# Substitutions in a nanobody directed at the Gnk2-homologous domain of cysteine-rich receptor-like protein kinase 21

The binder covers a surface of β-strands and adjoining loops on the Gnk2-homologous domain of Arabidopsis thaliana cysteine-rich receptor-like protein kinase 21. Aromatic and aliphatic side chains make up much of this surface, with charged groups among them. The binder is a 117-residue nanobody (VHH). All structures and binding outcomes described here come from computation, and none has been measured.

Target sequence: APTCIQRSDFFKANGPYDINLRAMLSSLPSRVKDNEGFYKTPFKPGPNIAHGLGMCSRGTTTQDCSDCITSVSHTLLHTCPNQAEAIDWSSGDSLCLVRYSNHLI

Starting binder sequence: EVQLVESGGGLVQPGRSLTLSCAASGSISSLDLMGWYRQAPGKQRELVAAIFGKMTYDADSVKGRFTISRDNAKNSIYLQMNSLRPEDTALYYCARTDLDTTFETYWGQGTQVTVSS

Modelled complex:
């Protein structure tokens, strides 16, 4: 289940962090897939940097990895609206993890 | 305070195997991201393998040769290292990142692996 990080700041909807976060998350499924199941964004200079971490379990097909990261990212944004930091992972048969933060992960 | 203690390092010949162990002072929860990192002299510390729940990851440089595993009853993680090469020579660190509440990363002191004739 999604964990909205309670100590995190809230960001302004449609503000620069929101824009960066959504751009980062939209790229994450292909980045994790293309990096054999683990991708952590490098630092992006600026006050509105969005850090992300994505992981698919070893043995996950390319398509399942991409689908899982996409689904988890969507759930995070829906369930944790405007939270600067959140995490969700699949349980049971689904095998991926997404973590985002305005702080270094 | 959480402490991590690595063991199992040593001097081995190329092509041989080693198993590294990491024991944690507290229970390893399903919300901990556990990992093995390594650092060769003059180089940056790099992630080698990671485990979160049933999910595992291994870096391209070790894919097919190293396997991370977890034993919750022993509060430990392991790194099985097969087909060792001289370039695997490094100080190997266990790391624990609490992804639920603190987001702190806790590091062990490291165990040396040297692969040489």
């Amino acid at each position: 289940a999604p964990t909205c990080i309670q100590r995190s700041d809230f960001f302004k909807a449609n503000g620069p962090y929101d824009i960066n976060l959504r751009a980062m998350l939209s790229s994450l499924p292909s980045r994790v897939k293309d990096n054999e199941g683990f991708y952590k964004t490098p630092f992006k200079p600026g006050p509105n940097i969005a850090h992300g971490l994505g992981m698919c379990s070893r043995g996950t097909t390319t398509q399942d990895c991409s689908d899982c990261i996409t689904s988890v990212s969507h759930t995070l944004l829906h369930t944790c609206p405007n939270q600067a930091e959140a995490i969700d992972w699949s349980s049971g048969d689904s095998l991926c993890l997404v973590r985002y933060s305005n702080h270094l992960i | 305070e959480v402490q991590l203690v690595e063991s199992g390092g040593g001097l081995v010949q190329p092509g041989r195997s080693l198993t590294l162990s990491c024991a944690a002072s507290g229970s390893i929860s399903s919300l901990d991201l556990m990992g093995w990192y390594r650092q060769a002299p003059g180089k940056q510390r790099e992630l080698v393998a990671a485990i979160f729940g049933k999910m595992t990851y291994d870096a391209d440089s070790v894919k097919g040769r190293f396997t991370i595993s977890r034993d919750n009853a022993k509060n430990s993680i392991y790194l099985q290292m097969n087909s060792l090469r001289p370039e695997d020579t490094a100080l190997y660190y266990c790391a624990r990142t609490d992804l639920d509440t603190t987001f702190e990363t806790y590091w062990g002191q490291g165990t040396q692996v040297t692969v040489s004739s």

Numbering runs sequentially along each chain rather than following an antibody scheme. In the starting model, the binder's second complementarity-determining region (CDR2) lays Phe52, Met55 and Tyr57 against hydrophobic target residues, while its Asp58 forms a salt bridge with target Arg58. CDR1, CDR3 and the framework supply the other contacts. Both chains have a methionine at position 55.

## Trial 1: proline in place of Leu33

Relative to the starting design, proline in place of Leu33 is predicted to weaken the association with the target. The CDR1 leucine rests against target Met55, whereas the variant cannot be placed reliably. Proline shortens the side chain's reach and removes a backbone amide hydrogen, either of which could matter. Leu33 stays.

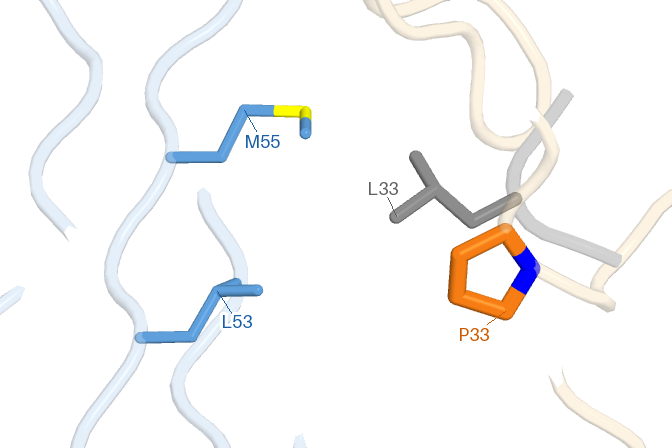
Proline in place of Leu33 is shown near target Leu53 and Met55, with the old side chain gray, the new one orange and target residues blue. Dashes in these pictures mark polar contacts in a single prediction; the description keeps to bonds found in a majority of the models.

## Trial 2: aspartate in place of Tyr57

With aspartate in place of Tyr57, the binder is expected to bind more loosely. The CDR2 tyrosine covers target Gly37, Phe38 and Met55. The variant's position is uncertain, but a short, charged side chain is plausibly a poor match for this nonpolar patch. The substitution is dropped.

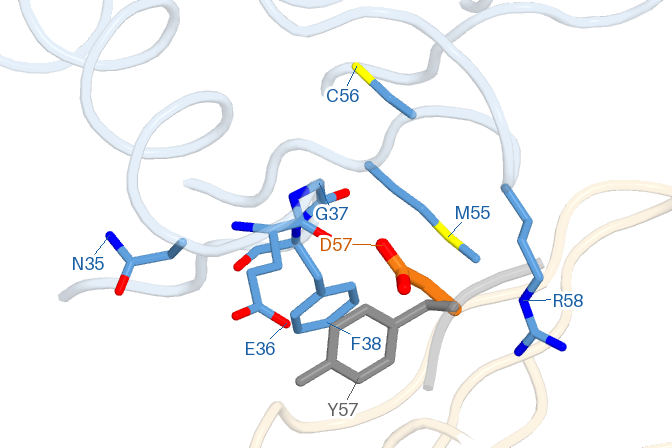
Aspartate in place of Tyr57 is shown with target Gly37, Phe38 and Met55.

## Trial 3: aspartate in place of Phe52, isoleucine in place of Thr102

Bearing aspartate in place of Phe52 and isoleucine in place of Thr102, the binder is predicted to bind much less strongly. Its Phe52 lies against target Trp89 and Leu97, while Thr102 in CDR3 only grazes target Arg7. No dependable model of the variant complex emerges. Loss of the aromatic ring is the likelier cause, although it is not isolated here. Neither substitution is kept.

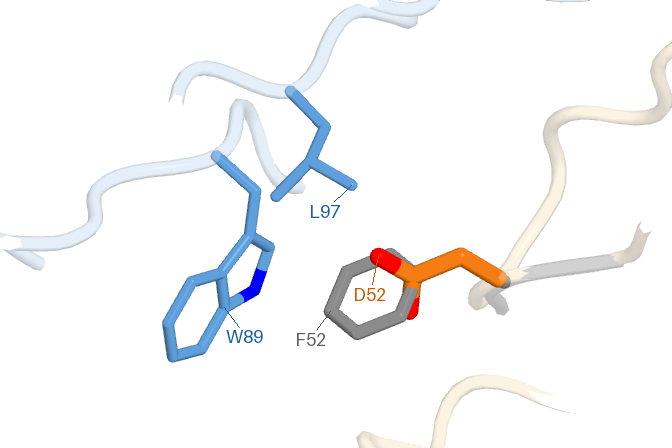
Aspartate in place of Phe52 is shown with target Trp89 and Leu97, with the variant overlaid on the earlier design's pose.

## Trial 4: glutamate in place of Met55, tyrosine in place of Thr102

Relative to the best design so far, glutamate in place of binder Met55 and tyrosine in place of Thr102 weaken the modelled association. The methionine nestles among target Met55, Ser57, Leu95, Cys96 and Leu97, whereas the threonine is peripheral. The variant's binding geometry is unresolved, but burying a carboxylate in the methionine's largely nonpolar site would probably be costly. Both substitutions are dropped.

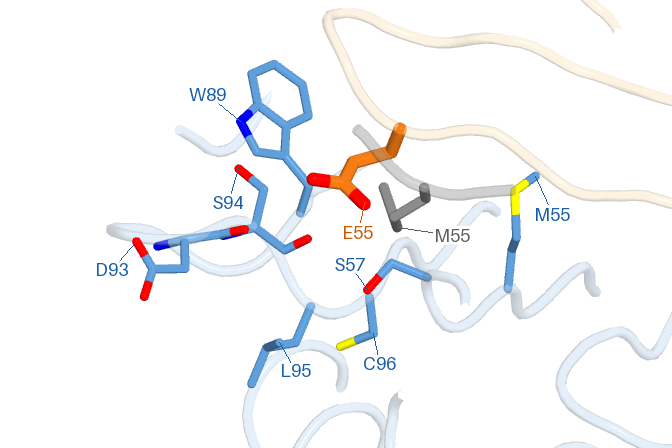
Glutamate in place of binder Met55 is shown with target Met55, Ser57, Leu95 and Cys96.

## Trial 5: tryptophan in place of Tyr57

With tryptophan in place of Tyr57, the binder is expected to bind much more tightly. The indole keeps the contacts with target Gly37, Phe38 and Met55, and also lies against target Glu36 and hydrogen-bonds to its backbone. Binder Leu99 gains contact with target Arg99. The larger ring appears to suit this site by covering the nonpolar patch while offering a donor to the neighbouring loop. Trp57 is carried forward.

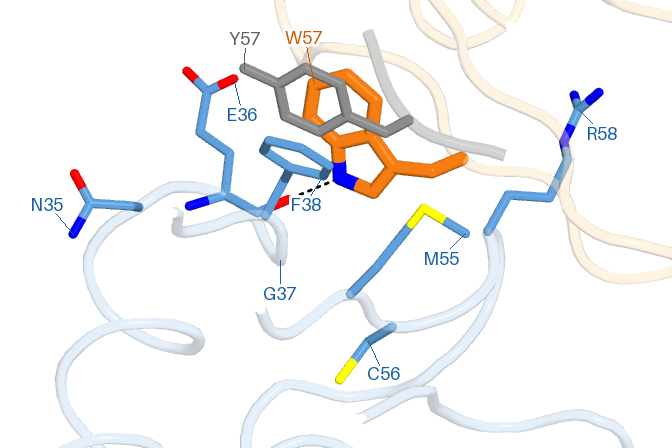
Tryptophan in place of Tyr57 is shown with target Glu36, Gly37, Phe38 and Met55.

## Trial 6: isoleucine in place of Leu33, lysine in place of Asp100

Bearing isoleucine in place of Leu33 and lysine in place of Asp100, the binder is predicted to bind far less strongly. Its residue 33 shifts from target Phe38 and Met55 to target Leu53 and Leu97. In CDR3, Asp100 has a salt bridge and a backbone hydrogen bond with target Arg7, while the lysine finds no lasting partner. Altered packing, a positive charge near the arginine, or both may be responsible. Neither substitution is kept.

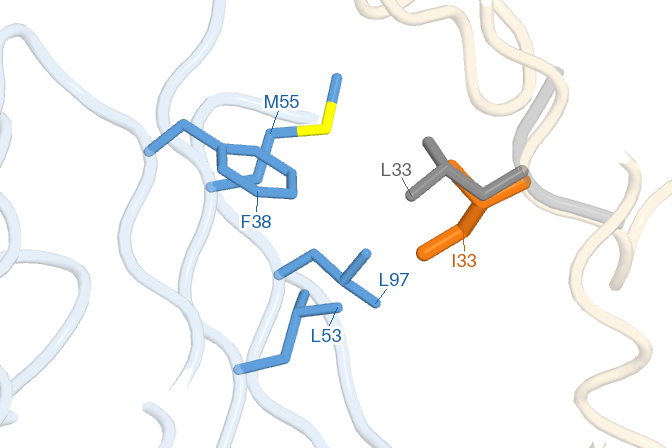
Isoleucine in place of Leu33 is shown with target Phe38, Leu53, Met55 and Leu97.

## Trial 7: isoleucine in place of Thr56, tryptophan in place of Asp100

Relative to the best design so far, isoleucine in place of Thr56 and tryptophan in place of Asp100 strengthen the computed association. Ile56 in CDR2 preserves the main-chain hydrogen bond with target Arg58 and adds packing against it. The tryptophan gives up the polar links to target Arg7 and meets target Thr3, Ile87 and Trp89. Binder Phe103 also shifts toward target Ser101 and Ile105. Added nonpolar contact may outweigh the lost salt bridge, though neither substitution can be credited alone. Both are carried forward.

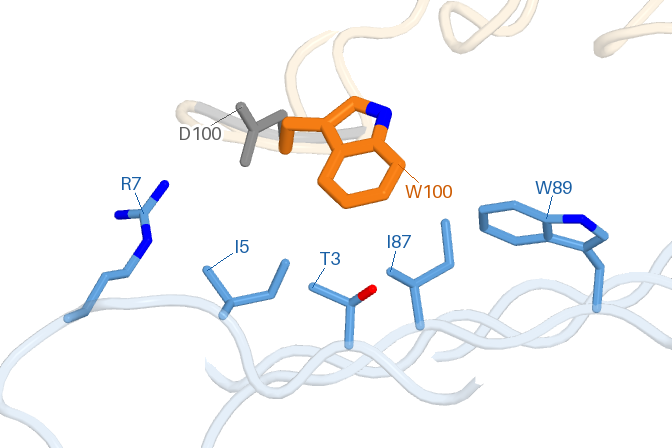
Tryptophan in place of Asp100 is shown with target Thr3, Arg7, Ile87 and Trp89.

## Trial 8: tryptophan in place of Ile56, valine in place of Trp100

With tryptophan in place of Ile56 and valine in place of Trp100, the binder is expected to bind much more loosely. Its Trp56 retains the contacts with target Arg58 and adds a backbone hydrogen bond to target Ser57. The valine loses the packing at target Thr3, Ile87 and Trp89, merely brushing target Ile5 and Arg7, and binder Leu99 no longer rests on target Arg99. A poorer fit of CDR3 may contribute, as may bulk at binder position 56. Both substitutions are dropped.

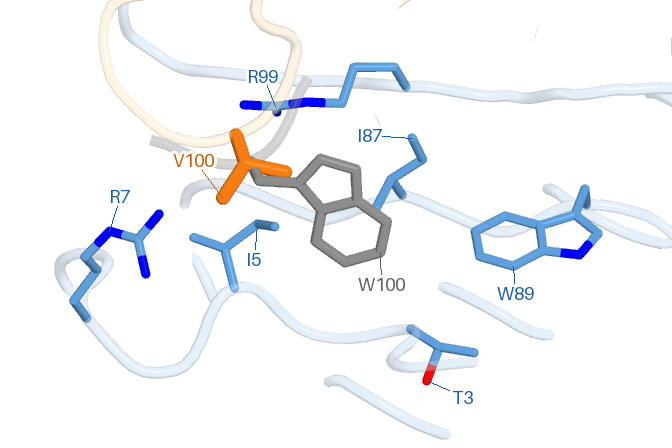
Valine in place of Trp100 is shown with target Thr3, Ile5, Arg7, Ile87 and Trp89.

## Trial 9: tyrosine in place of Trp57, valine in place of Phe103

Bearing tyrosine in place of Trp57 and valine in place of Phe103, the binder is predicted to bind less strongly. The tyrosine covers the same residues as the tryptophan and hydrogen-bonds to target Glu36, though no longer to its backbone. In CDR3, Phe103 spans target His51, Leu53, Arg99, Ser101 and Ile105, of which valine reaches only the last. Trial 5 suggests that the tyrosine bears some of the cost, and reduced CDR3 packing may add to it. Neither substitution is kept.

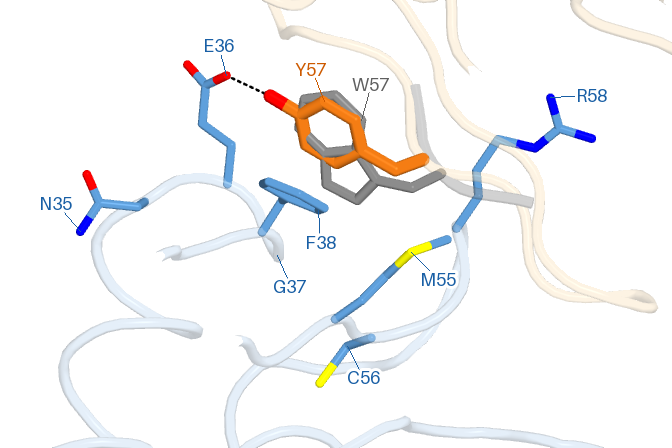
Tyrosine in place of Trp57 is shown with target Glu36, Gly37, Phe38 and Met55.

## Trial 10: glycine in place of Trp100, lysine in place of Glu104

Relative to the best design so far, glycine in place of Trp100 and lysine in place of Glu104 strengthen the predicted association. Glycine forfeits the indole's packing and only skims target Ile5 and Arg99. The CDR3 glutamate scarcely reaches target Leu104 and Ile105, and the lysine has no persistent contact. These local changes do not explain the gain. Elsewhere, binder Phe52 regains contact with target Ile87, and binder Thr101 forms a backbone hydrogen bond to target Arg99, so the loop may settle more favorably. Both substitutions are carried forward.

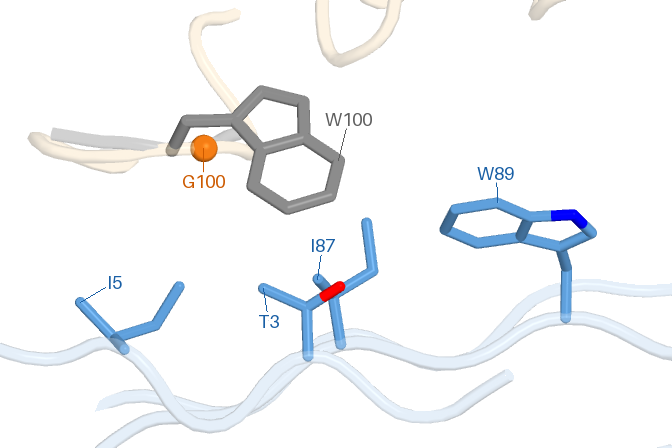
Glycine in place of Trp100 is shown with target Thr3, Ile5, Ile87 and Trp89.

## Trial 11: glutamine in place of Leu99, histidine in place of Thr101

With glutamine in place of Leu99 and histidine in place of Thr101, the binder is expected to bind far more loosely. Glutamine still lies against target Ile87 and Arg99, but histidine does not stay in contact, and both CDR3 positions lose their backbone hydrogen bonds to target Arg99. Those bonds may help seat the loop, and an amide probably suits the target isoleucine less well than leucine does. Both substitutions are dropped.

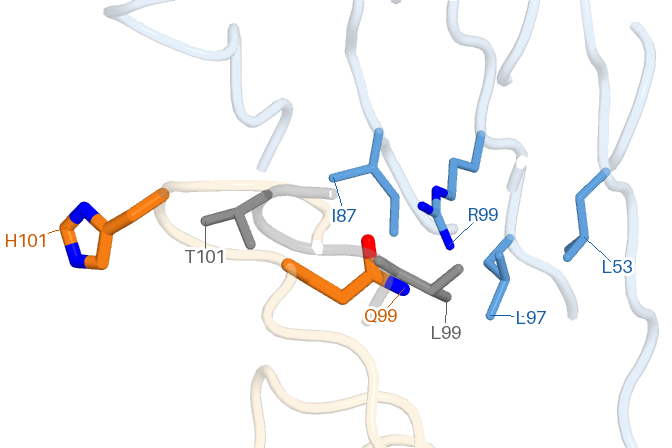
Glutamine in place of Leu99 and histidine in place of Thr101 are shown with target Leu53, Ile87, Leu97 and Arg99.

## Trial 12: isoleucine in place of Phe52, proline in place of Thr101

Bearing isoleucine in place of Phe52 and proline in place of Thr101, the binder is predicted to bind much less strongly. Isoleucine keeps target Trp89 and Leu97 but misses target Ile87. Proline meets target Arg7 and loses the threonine's backbone hydrogen bond to target Arg99, although binder Gly100 now makes one. Binder Phe103 leaves target His51 and Leu53. Poorer packing by both loops is a plausible cause. Neither substitution is kept.

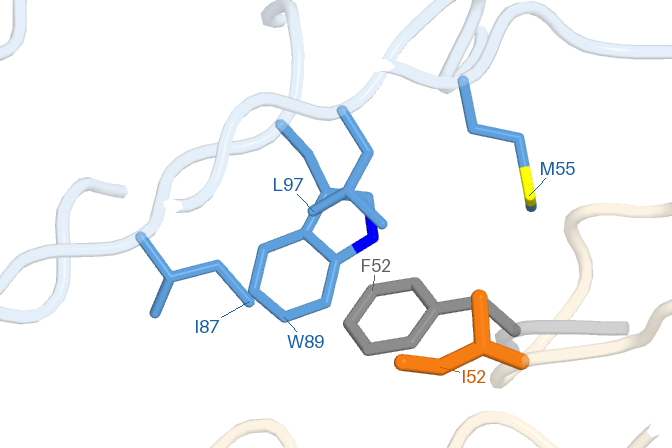
Isoleucine in place of Phe52 is shown with target Met55, Ile87, Trp89 and Leu97.

## Trial 13: valine in place of Phe52, tyrosine in place of Phe103

Relative to the best design so far, valine in place of Phe52 and tyrosine in place of Phe103 greatly weaken the modelled association. Valine touches target Met55 instead of Ile87, Trp89 and Leu97. Tyrosine holds none of the former ring's contacts with target Lys40, His51, Leu53, Arg99 and Ser101. Its hydroxyl may be hard to accommodate, but that effect cannot be separated from the valine's. Both substitutions are dropped.

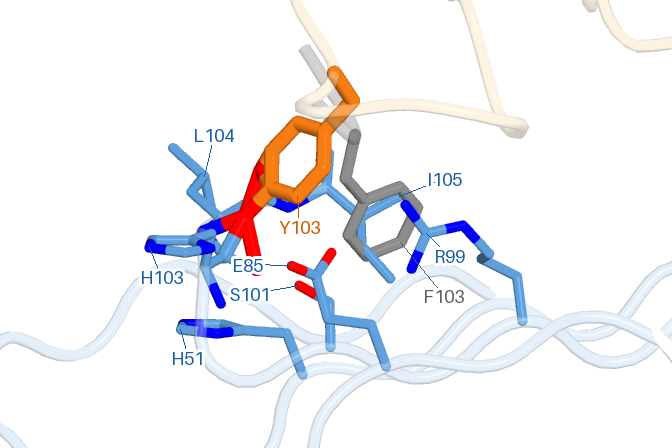
Tyrosine in place of Phe103 is shown with target His51, Glu85, Arg99 and Ser101.

## Trial 14: phenylalanine in place of Met55, asparagine in place of Ile56

With phenylalanine in place of its Met55 and asparagine in place of Ile56, the binder is expected to bind much more loosely. The ring exchanges target Leu95 and Leu97 for target Cys56 and Ser94. Asparagine keeps the main-chain bond to target Arg58 and adds a backbone hydrogen bond to target Ser57, but loses the packing against the arginine. The added bond seemingly cannot offset the lost nonpolar contact. Neither substitution is kept.

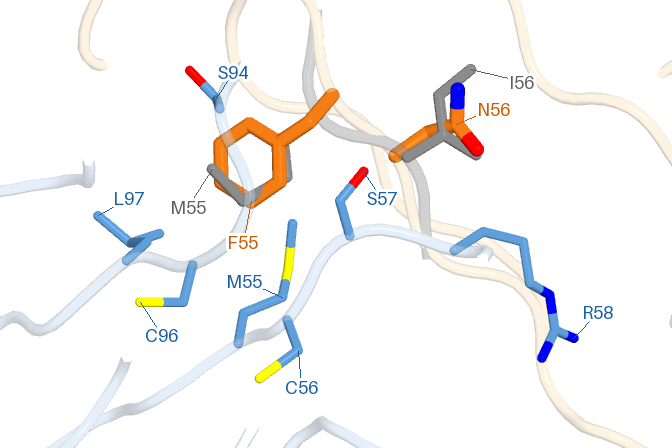
Phenylalanine in place of binder Met55 and asparagine in place of Ile56 are shown with target Cys56, Ser57, Arg58, Ser94 and Leu97.

## Trial 15: isoleucine in place of Ala50

Bearing isoleucine in place of Ala50, the binder is predicted to bind far less strongly. The CDR2 alanine hardly reaches target Met55, whereas isoleucine presses against both it and target Phe38. Binder Leu33 loses those same partners, and binder Met55 moves from target Leu95 toward target Trp89. The larger side chain appears to crowd out neighbours that already fill the site. Ala50 stays.

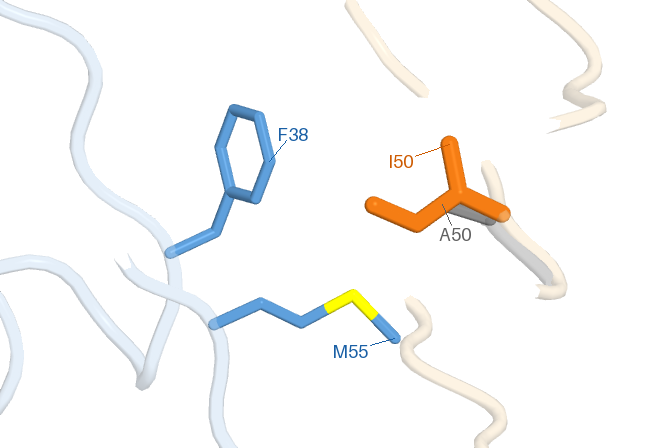
Isoleucine in place of Ala50 is shown with target Phe38 and Met55.

## Trial 16: tyrosine in place of Met55, threonine in place of Ala59

Relative to the best design so far, tyrosine in place of binder Met55 and threonine in place of Ala59 sharply weaken the computed association. Tyrosine trades target Ser57 and Leu97 for target Trp89 and Ser94. The CDR2 threonine hydrogen-bonds to target Glu36, which alanine only grazes, while binder Thr101 loses its bond to target Arg99. Together with trial 14, this suggests that a rigid ring fits less well than flexible methionine, although neither trial isolates it. Both substitutions are dropped.

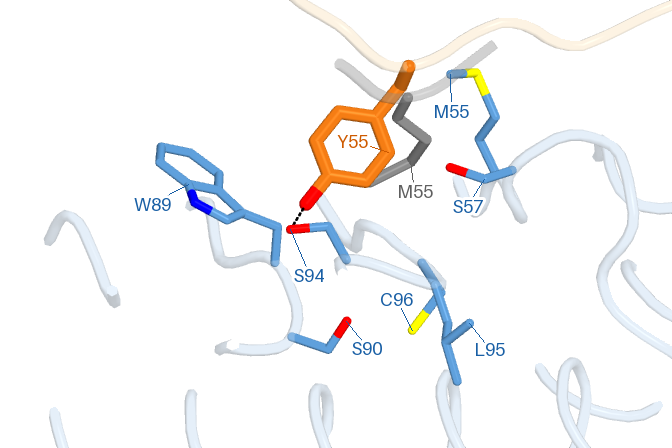
Tyrosine in place of binder Met55 is shown with target Ser57, Trp89, Ser94 and Leu95.

## Trial 17: lysine in place of Ile56, glutamate in place of Leu99

With lysine in place of Ile56 and glutamate in place of Leu99, the binder is expected to bind far more loosely. Lysine retains the main-chain bond to target Arg58 but not the packing, and brings a like charge near it. Glutamate forms a salt bridge with target Arg99 but loses target Ile87, and the backbone hydrogen bonds from binder positions 99 and 101 disappear. The new ion pair apparently does not repay these losses. Neither substitution is kept.

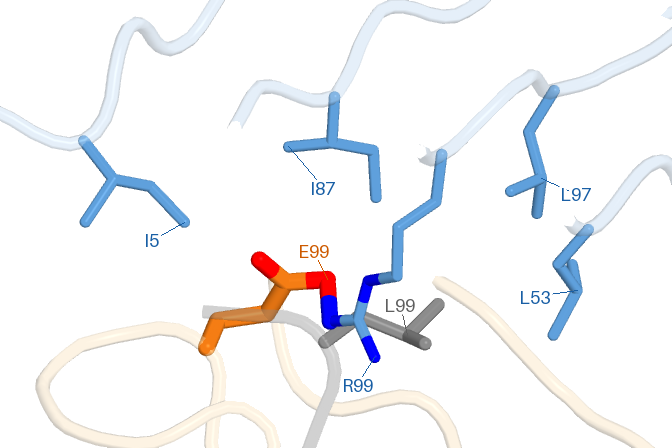
Glutamate in place of Leu99 is shown with target Ile87, Leu97 and Arg99.

## The resulting design and the target's preferences

The best design overall is that of trial 10: EVQLVESGGGLVQPGRSLTLSCAASGSISSLDLMGWYRQAPGKQRELVAAIFGKMIWDADSVKGRFTISRDNAKNSIYLQMNSLRPEDTALYYCARTDLGTTFKTYWGQGTQVTVSS

It carries isoleucine in place of Thr56, tryptophan in place of Tyr57, glycine in place of Asp100 and lysine in place of Glu104. It is predicted to bind much more strongly than the starting design, and its interface is modelled with confidence.

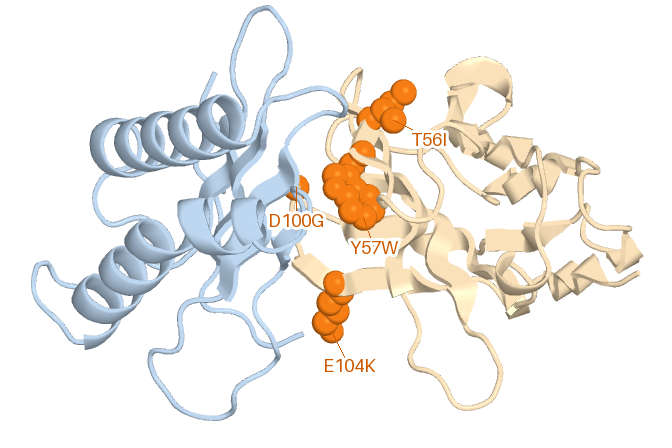
The whole final complex is shown with the target pale blue, the binder pale orange and the side chains that differ from the start as orange spheres.

The predictions favor a closely fitted hydrophobic CDR2: Phe52 against target Ile87, Trp89 and Leu97, a flexible Met55 beside target Leu95 and Leu97, and Trp57 over target Glu36 to Phe38. The tryptophan is the only gain traced to a single substitution. Binder Ile56 and Asp58 engage target Arg58, while binder Leu31, Leu33 and Leu47 extend the nonpolar cover, with a small Ala50 apparently leaving room for its neighbours.

In CDR3, the predictions favor Leu99 against target Ile87, backbone hydrogen bonds from binder Leu99 and Thr101 to target Arg99, and binder Phe103 beside target His51 and Leu53. Binder Gly100 and Lys104 are favored as a pair despite making little contact.

The predictions disfavor proline at binder position 33, isoleucine at 50 and aspartate at 57. On the less direct evidence of paired substitutions, they also disfavor acidic residues at binder positions 52, 55 and 99, smaller side chains at 52, aromatic rings at 55, and replacement of Thr101 or Phe103. An added hydrogen bond or salt bridge is not, by itself, a reason to expect tighter binding when the surrounding packing is disturbed.